# Which side chains suit a minibinder on this Thermoproteota nucleotidyl transferase domain protein?

The starting design is a 76-residue minibinder against a nucleotidyl transferase domain-containing protein from Thermoproteota. The structures here are all models, and every statement about binding is a computed prediction, not a measurement.

Target sequence: MWFLLSGVVSVGEVELARCLVSKFSSEVVPVLERIPSDTDRFLYFIAWLSSELEGRGLGRIVIVGGFAVEVLTQSTYRTLDVDIVVEGPGIDVVKRFLELLSHARSGRVFVLRLSALARKGIDVVGSSYRKPRDPIALRVDDYRVYIEPPEELIVTYLCAWKYWRSLGDRDKVLILLGVYWDRIDREYLVERCRVEGVEDKLFEALRVLGYG

Starting binder: MPDDESAFVIGLELPNGPLFLATLVDPDGNVVALIFFDDDDDEPFDIDFPGPPTDEDFAEARAAYRAYRARRRARR

The binder sits on the target with three strands and a helix. In strand 1, binder Phe8, Ile10 and Leu12 lay greasy side chains on target residues including Ile35, Leu43, Leu72, Leu138 and Val140, while the backbones of Gly11 and Glu13 hydrogen-bond to the backbones of target Arg139 and Ala137. Strand 2 runs over target Gln74, Pro36 and Arg183 through Leu21, Thr23, Val25 and Leu19. Strand 3 adds Leu34, Phe36 and a salt bridge from binder Asp38 to target Arg183. On the helix, Tyr68 hydrogen-bonds to the backbone of target Arg139, and Arg71 and Arg75 form salt bridges with target Asp141 and Asp142.

Each candidate below changes one or two residues of the baseline, meaning the best design so far. A mutation is kept only if the predictions rank its candidate above that baseline.

## P15G

It is through P15G that the binder is modified, and its predicted affinity for the target falls. Binder Pro15 is in the loop after strand 1, where it only grazes target Arg133. The glycine version has no placement the model is sure of, so its contacts can't be compared. One plausible reason is that glycine is more flexible than proline and holds the loop less firmly. The baseline keeps Pro15.

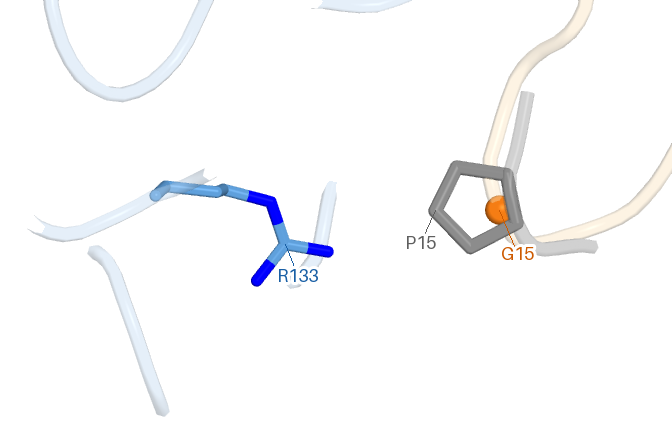
Close-up of P15G, with the old side chain in gray, the new one in orange and target Arg133 in blue. Here and below, any dashes link polar atoms that lie close in one sampled model; the text goes by what most predictions agree on, which may be fewer bonds.

## P15R

Once the P15R variant is adopted, the binder is predicted to bind the target much more loosely. The position is the same, and so is the slight brush of Pro15 against target Arg133. Arginine puts a positive charge near another positive charge, which probably doesn't help. Again the modelled pose is too uncertain to read contacts from. Pro15 stays in the baseline.

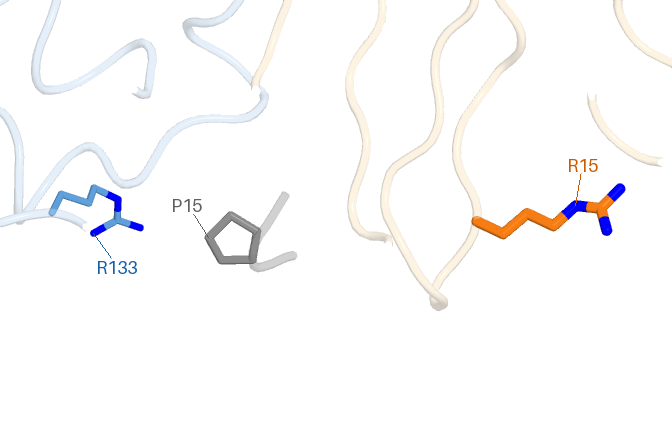
Close-up of P15R, with the variant laid onto the earlier design's pose and target Arg133 drawn.

## F8Y

Affinity of the binder for the target following F8Y, with the baseline as reference, is predicted to decrease. Phe8 is near the start of strand 1 and packs against target Ile35, Asp40 and Val140. Tyrosine keeps the ring but adds a polar hydroxyl, which may be poorly suited to a partly greasy pocket. The model isn't sure how the tyrosine version sits, so that remains a guess. Phe8 is retained.

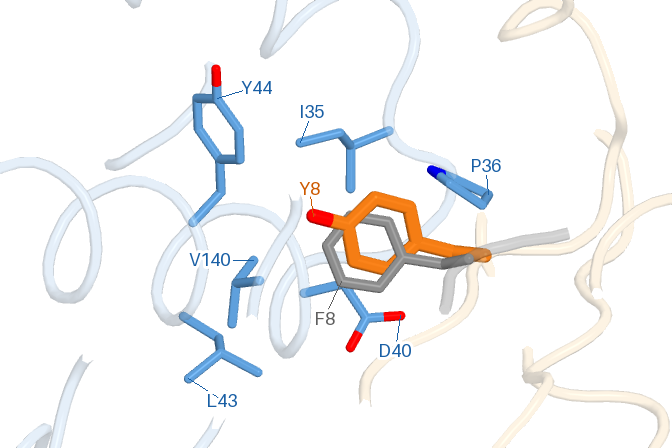
Close-up of F8Y, with target Ile35, Pro36, Asp40, Leu43, Tyr44 and Val140 drawn.

## L12I

The L12I substitution is predicted to enhance affinity for the target, and by a large margin. Residue 12 is in the middle of strand 1. Leu12 packs on target Leu72, Leu138 and Tyr180; Ile12 keeps the two leucines and gives up the tyrosine. Elsewhere, binder Glu13 gains a salt bridge with target Arg139, and binder Phe45 now packs on target Arg183. Isoleucine is branched next to the backbone, a shape that generally suits strands, and that may be part of the gain. L12I goes into the baseline.

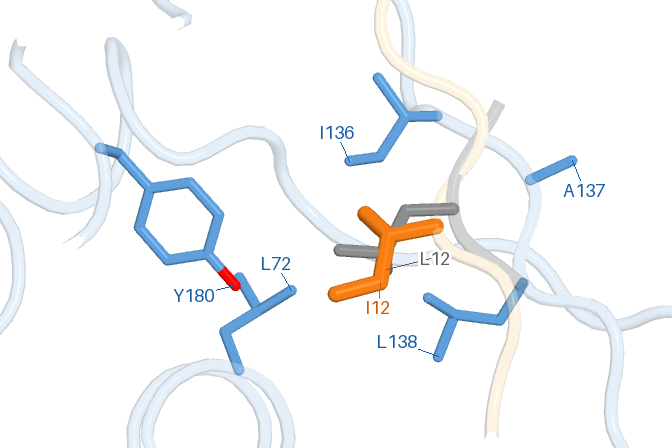
Close-up of L12I, with target Leu72, Ile136, Ala137, Leu138 and Tyr180 drawn.

## I12L and L19G

With I12L and L19G together, the overall complex seems much more loosely bound in the predictions. The first mutation puts leucine back at position 12, where isoleucine packs on target Leu72 and Leu138. The second strips the side chain from Leu19 in strand 2, which packs on target Tyr180 and Arg183. Glycine has no side chain to cover those two residues, so a loss there is expected, but the pair can't be separated, and the modelled pose is uncertain. The baseline keeps Ile12 and Leu19.

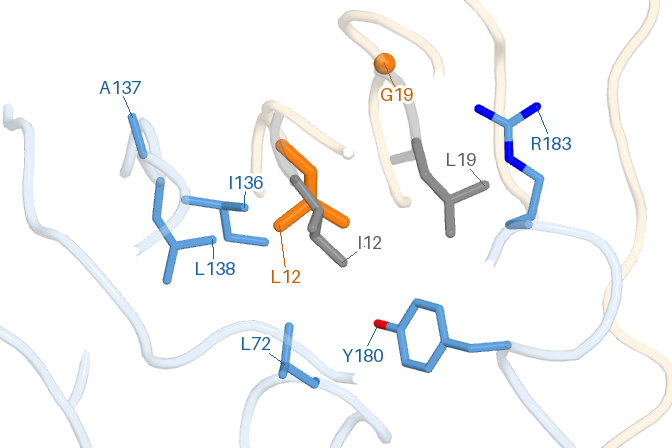
Close-up of I12L and L19G, with target Leu72, Ile136, Ala137, Leu138, Tyr180 and Arg183 drawn.

## I12V and I47W

It is through I12V and I47W that the binder is modified, and its predicted affinity for the target falls. Val12 still packs on target Leu138 but no longer reaches Leu72, as might be expected from a smaller side chain. In the loop after strand 3, Ile47 packs on target Val179, whereas Trp47 finds no lasting contact. Binder Tyr68 also loses its hydrogen bond to the backbone of target Arg139. Which mutation costs more is unknown, and neither is carried forward.

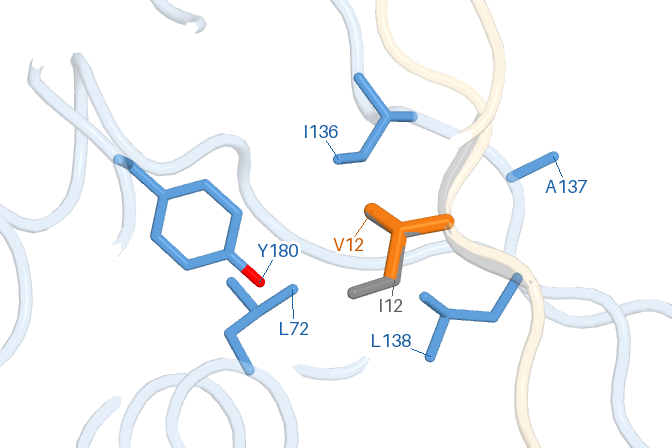
Close-up of I12V, with target Leu72, Ile136, Ala137, Leu138 and Tyr180 drawn.

## F49T

Once the F49T variant is adopted, the binder is predicted to bind the target more loosely. Phe49 is in the same loop as Ile47 and lies over target Ser75 and Thr76. Thr49 makes no durable contact with the target, probably because it is too small to cover what the phenyl ring covers. The Tyr68 hydrogen bond to the backbone of target Arg139 disappears here too, although residue 68 is unchanged. Phe49 stays.

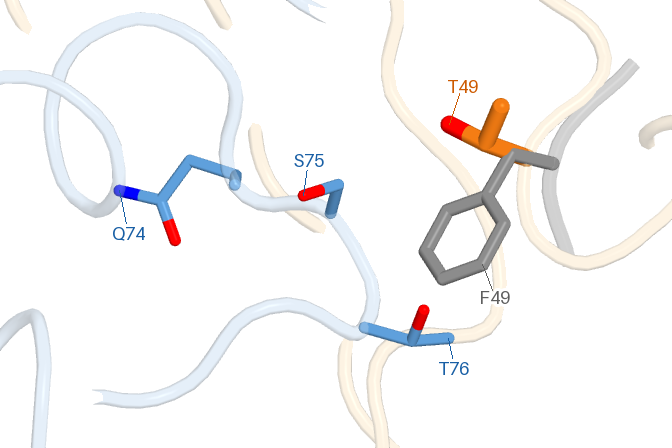
Close-up of F49T, with target Gln74, Ser75 and Thr76 drawn.

## F8H and D26V

Affinity of the binder for the target following F8H and D26V, with the baseline as reference, is predicted to decrease sharply. In the current baseline, Phe8 packs on target Ile35, Asp40, Tyr44 and Val140. Histidine is smaller and more polar, so it is likely a weaker match for the greasy part of that group. Asp26, in the loop after strand 2, only skims target Pro36, and valine removes its charge. The pose is not reliable enough to show new contacts, and the two effects can't be told apart. Both original residues remain.

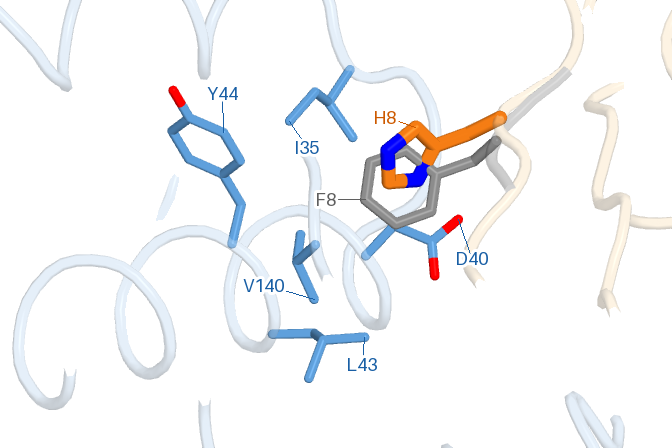
Close-up of F8H, with target Ile35, Asp40, Leu43, Tyr44 and Val140 drawn.

## S6D

The S6D substitution is predicted to reduce affinity for the target. Ser6, at the beginning of strand 1, has a marginal contact with target Pro36. Asp6 has none that lasts. A negative charge gains little from a proline, which offers it no opposite charge, and that may be why the change doesn't pay. The lost contact is small, so it may not be the whole story. Ser6 stays in the baseline.

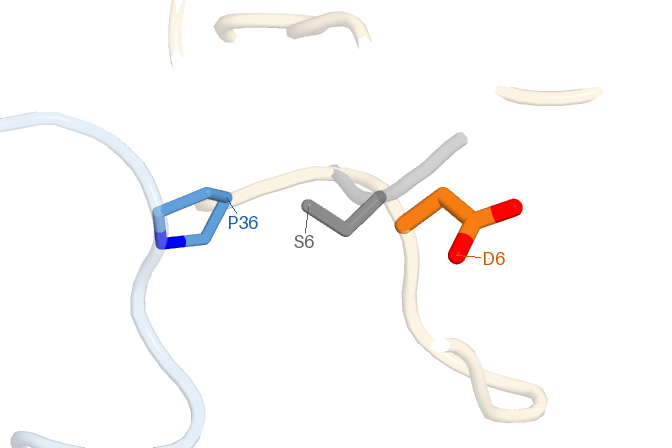
Close-up of S6D, with target Pro36 drawn.

## L21Q

With L21Q, the overall complex seems more tightly bound in the predictions. Residue 21 is in the middle of strand 2. In the current baseline, Leu21 makes only light contact with target Val71, Leu72 and Gln74. Gln21 instead uses its side chain to hydrogen-bond to the backbone of target Val71, and binder Ile10 now also packs on target Val140. A polar side chain can satisfy a backbone polar group where leucine can't, which probably explains some of the improvement. L21Q joins L12I in the baseline.

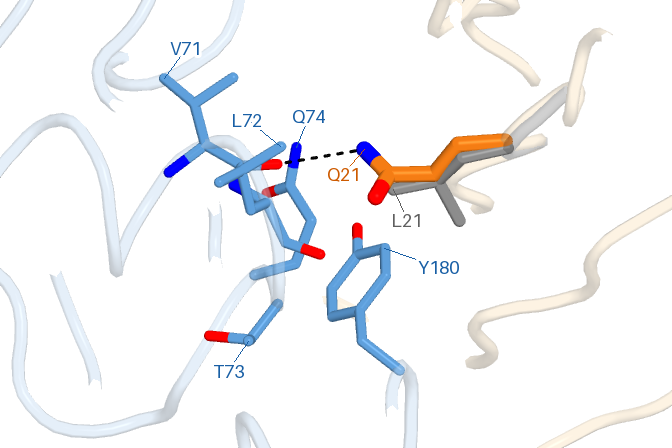
Close-up of L21Q, with target Val71, Leu72, Thr73, Gln74 and Tyr180 drawn.

## L14F

It is through L14F that the binder is modified, and its predicted affinity for the target falls steeply. Leu14, at the end of strand 1, packs on target Tyr180 and Arg183. Phe14 keeps both and adds target Ile136, so the local contacts alone look fine. The losses are elsewhere: Ile10 leaves target Val140, Ile12 trades target Leu72 for Ile136, and Tyr68 loses its hydrogen bond to the backbone of Arg139. The bulkier ring may be disturbing its neighbors. Leu14 is kept.

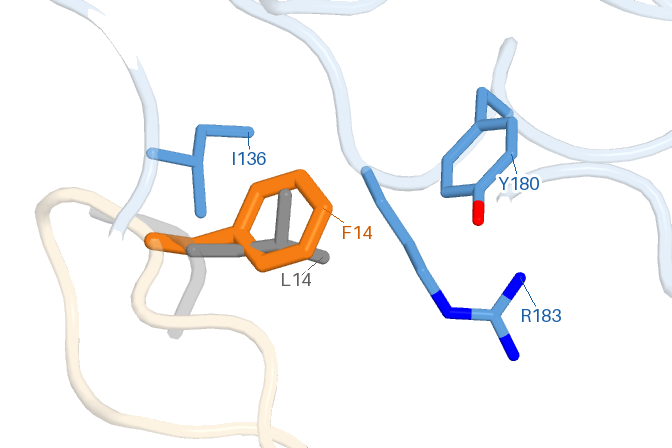
Close-up of L14F, with target Ile136, Tyr180 and Arg183 drawn.

## P18R

Once the P18R variant is adopted, the binder is predicted to bind the target much more loosely. Pro18 opens strand 2 and has no lasting contact with the target, so there is no interaction here to lose. The arginine version has no dependable pose either. The contacts don't explain the size of the drop. The baseline keeps Pro18.

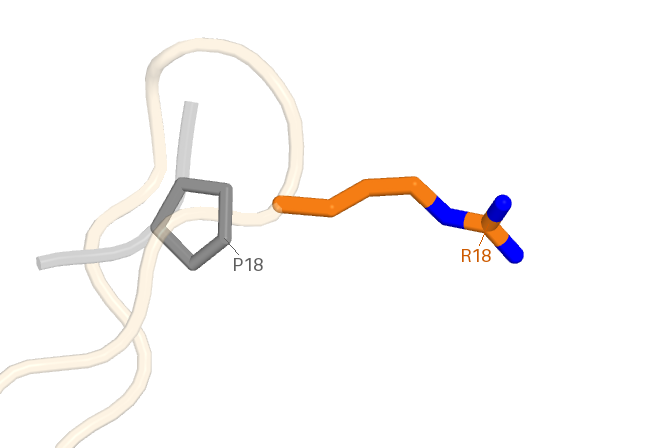
Close-up of P18R, where no target residue is close enough to be drawn.

## L19V and V25A

Affinity of the binder for the target following L19V and V25A, with the baseline as reference, is predicted to decrease by a wide margin. Both residues are in strand 2. Leu19 packs on target Tyr180 and Arg183, while the shorter Val19 merely touches Arg183. Ala25 still packs on target Pro36, as Val25 does. Gln21 gains hydrogen bonds to target Gln74 and the backbone of Leu72, and Ile10 picks up Leu138. Against that, Ile10 loses Val140, Leu34 loses Gln74 and Phe36 loses Val179. The smaller side chains probably leave less greasy cover, but the shares of the two mutations are unknown. Neither is kept.

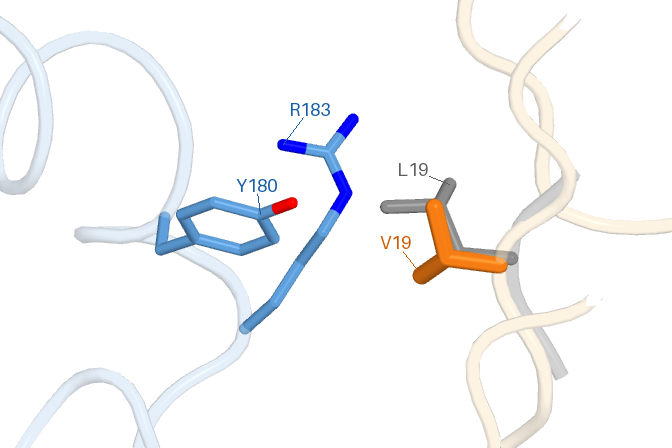
Close-up of L19V, with target Tyr180 and Arg183 drawn.

## T23N and Y68F

The T23N and Y68F substitutions, made together, are predicted to enhance affinity for the target. In strand 2, Thr23 hydrogen-bonds to target Gln74 and packs on it; Asn23 does the same and adds a hydrogen bond to target Asp40. On the helix, Tyr68 gives up its hydrogen bond to the backbone of target Arg139, and Phe68 packs on that arginine instead. Gln21 now also hydrogen-bonds to target Gln74 and the backbone of Leu72, and Leu14 reaches target Pro150. Asparagine's amide suits polar neighbors, a likely contribution, though nothing here separates it from Y68F. Both mutations enter the baseline, alongside L12I and L21Q.

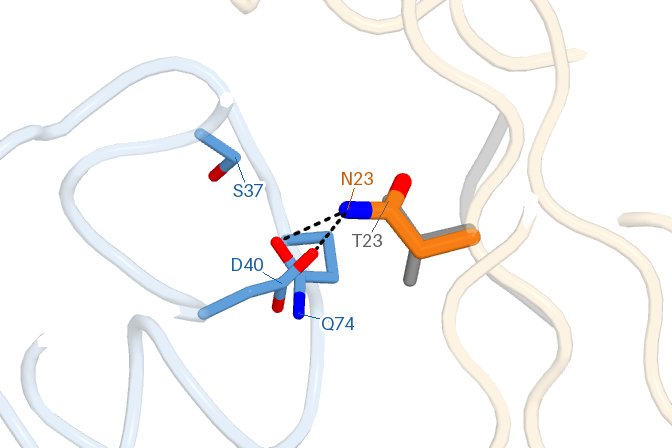
Close-up of T23N, with target Ser37, Asp40 and Gln74 drawn.

## L14F on the updated baseline

With L14F, now tried beside Asn23 and Phe68, the overall complex seems much more loosely bound in the predictions. Leu14 here packs on target Pro150, Tyr180 and Arg183. This time the phenylalanine version has no trustworthy pose, so its contacts can't be listed. The larger ring may simply fit this spot poorly, which would agree with the earlier attempt. Leu14 stays.

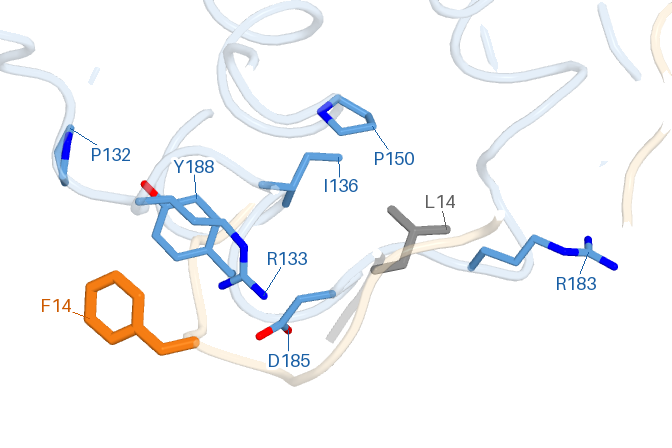
Close-up of L14F, with the variant laid onto the earlier design's pose and target Pro132, Arg133, Ile136, Pro150, Arg183, Asp185 and Tyr188 drawn.

## V25Y and R72V

It is through V25Y and R72V that the binder is modified, and its predicted affinity for the target falls heavily. Val25, in strand 2, packs on target Pro36. Arg72, on the helix, hardly contacts target Arg139, and the two carry like charges, so removing that charge might look harmless. Tyrosine is much larger than valine and may not fit over Pro36, but the uncertain pose can't confirm it, and the pair can't be split. The baseline keeps Val25 and Arg72.

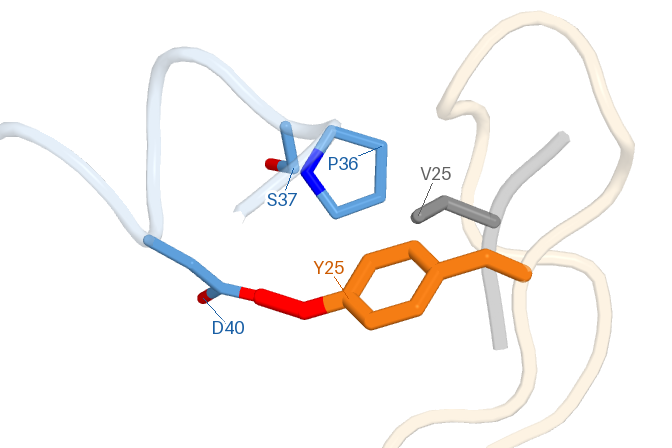
Close-up of V25Y, with target Pro36, Ser37 and Asp40 drawn.

## D48L and R76E

Once the D48L and R76E variant is adopted, the binder is predicted to bind the target much more loosely. Neither Asp48, in the loop after strand 3, nor Arg76, at the very end of the chain, has a lasting contact beforehand. Leu48 gains only a faint one with target Thr73 and Val179, and Glu76 gains none. Meanwhile Ile10 loses target Val140, Gln21 loses its hydrogen bond to the backbone of Leu72, and Asn23 no longer packs on Gln74. Why these distant contacts slip isn't clear from the model. Neither mutation is adopted.

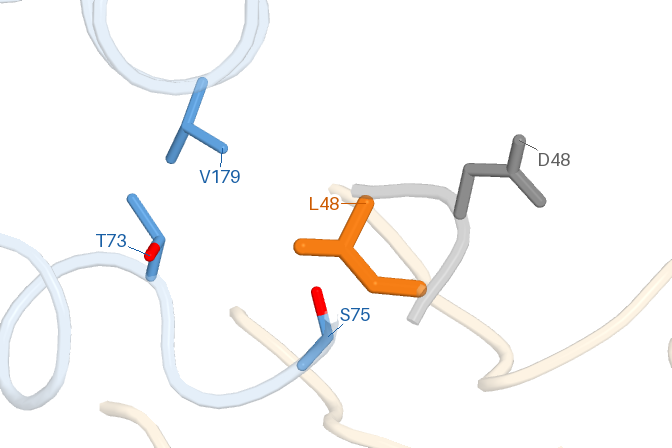
Close-up of D48L, with the old binder laid onto the new pose and target Thr73, Ser75 and Val179 drawn.

## The best design overall

The best design is the one carrying L12I, L21Q, T23N and Y68F. It is predicted to bind far more tightly than the starting design, and the model is confident of its interface.

Final binder: MPDDESAFVIGIELPNGPLFQANLVDPDGNVVALIFFDDDDDEPFDIDFPGPPTDEDFAEARAAYRAFRARRRARR

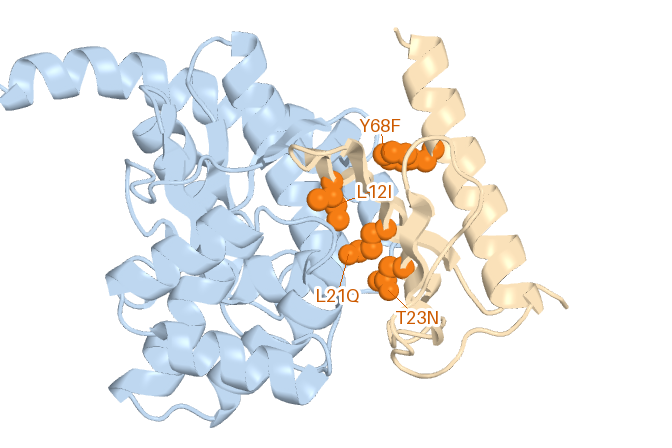
The whole final complex, with the target in pale blue, the binder in pale orange and the side chains that differ from the start as orange spheres.

## What this target wants from a binder

The predictions favor a greasy strand 1 whose side chains fit closely. Position 8 wants phenylalanine: tyrosine does worse alone, and histidine does worse alongside D26V. Position 12 favors isoleucine, clearly over leucine in the direct swap and less certainly over valine, which was tried only with I47W. Position 14 wants leucine, since phenylalanine fails on two different baselines.

Strand 2 needs a mix. Leucine at 19 covers target Tyr180 and Arg183, and both smaller replacements come out worse, though always with a second mutation. Glutamine at 21 is favored because it can hydrogen-bond to the target's backbone. Asparagine at 23 looks good beside target Asp40 and Gln74, but its benefit is tied up with phenylalanine at 68. Valine at 25 is the safe choice over target Pro36, with the same caution about paired mutations.

In the loops, phenylalanine at 49 is worth keeping for its cover over target Ser75 and Thr76, and isoleucine at 47 probably is too. The charged pairs, binder Glu13 with target Arg139, Asp38 with Arg183, Arg71 with Asp141 and Arg75 with Asp142, make chemical sense and persist in the final model, but no candidate tests them directly.

What the predictions advise against is shrinking the greasy contacts, forcing a larger ring into position 14, or replacing the prolines at 15 and 18 with arginine. They also warn that a residue without a target contact isn't automatically free to change: P18R, and D48L with R76E, both carry a large predicted cost.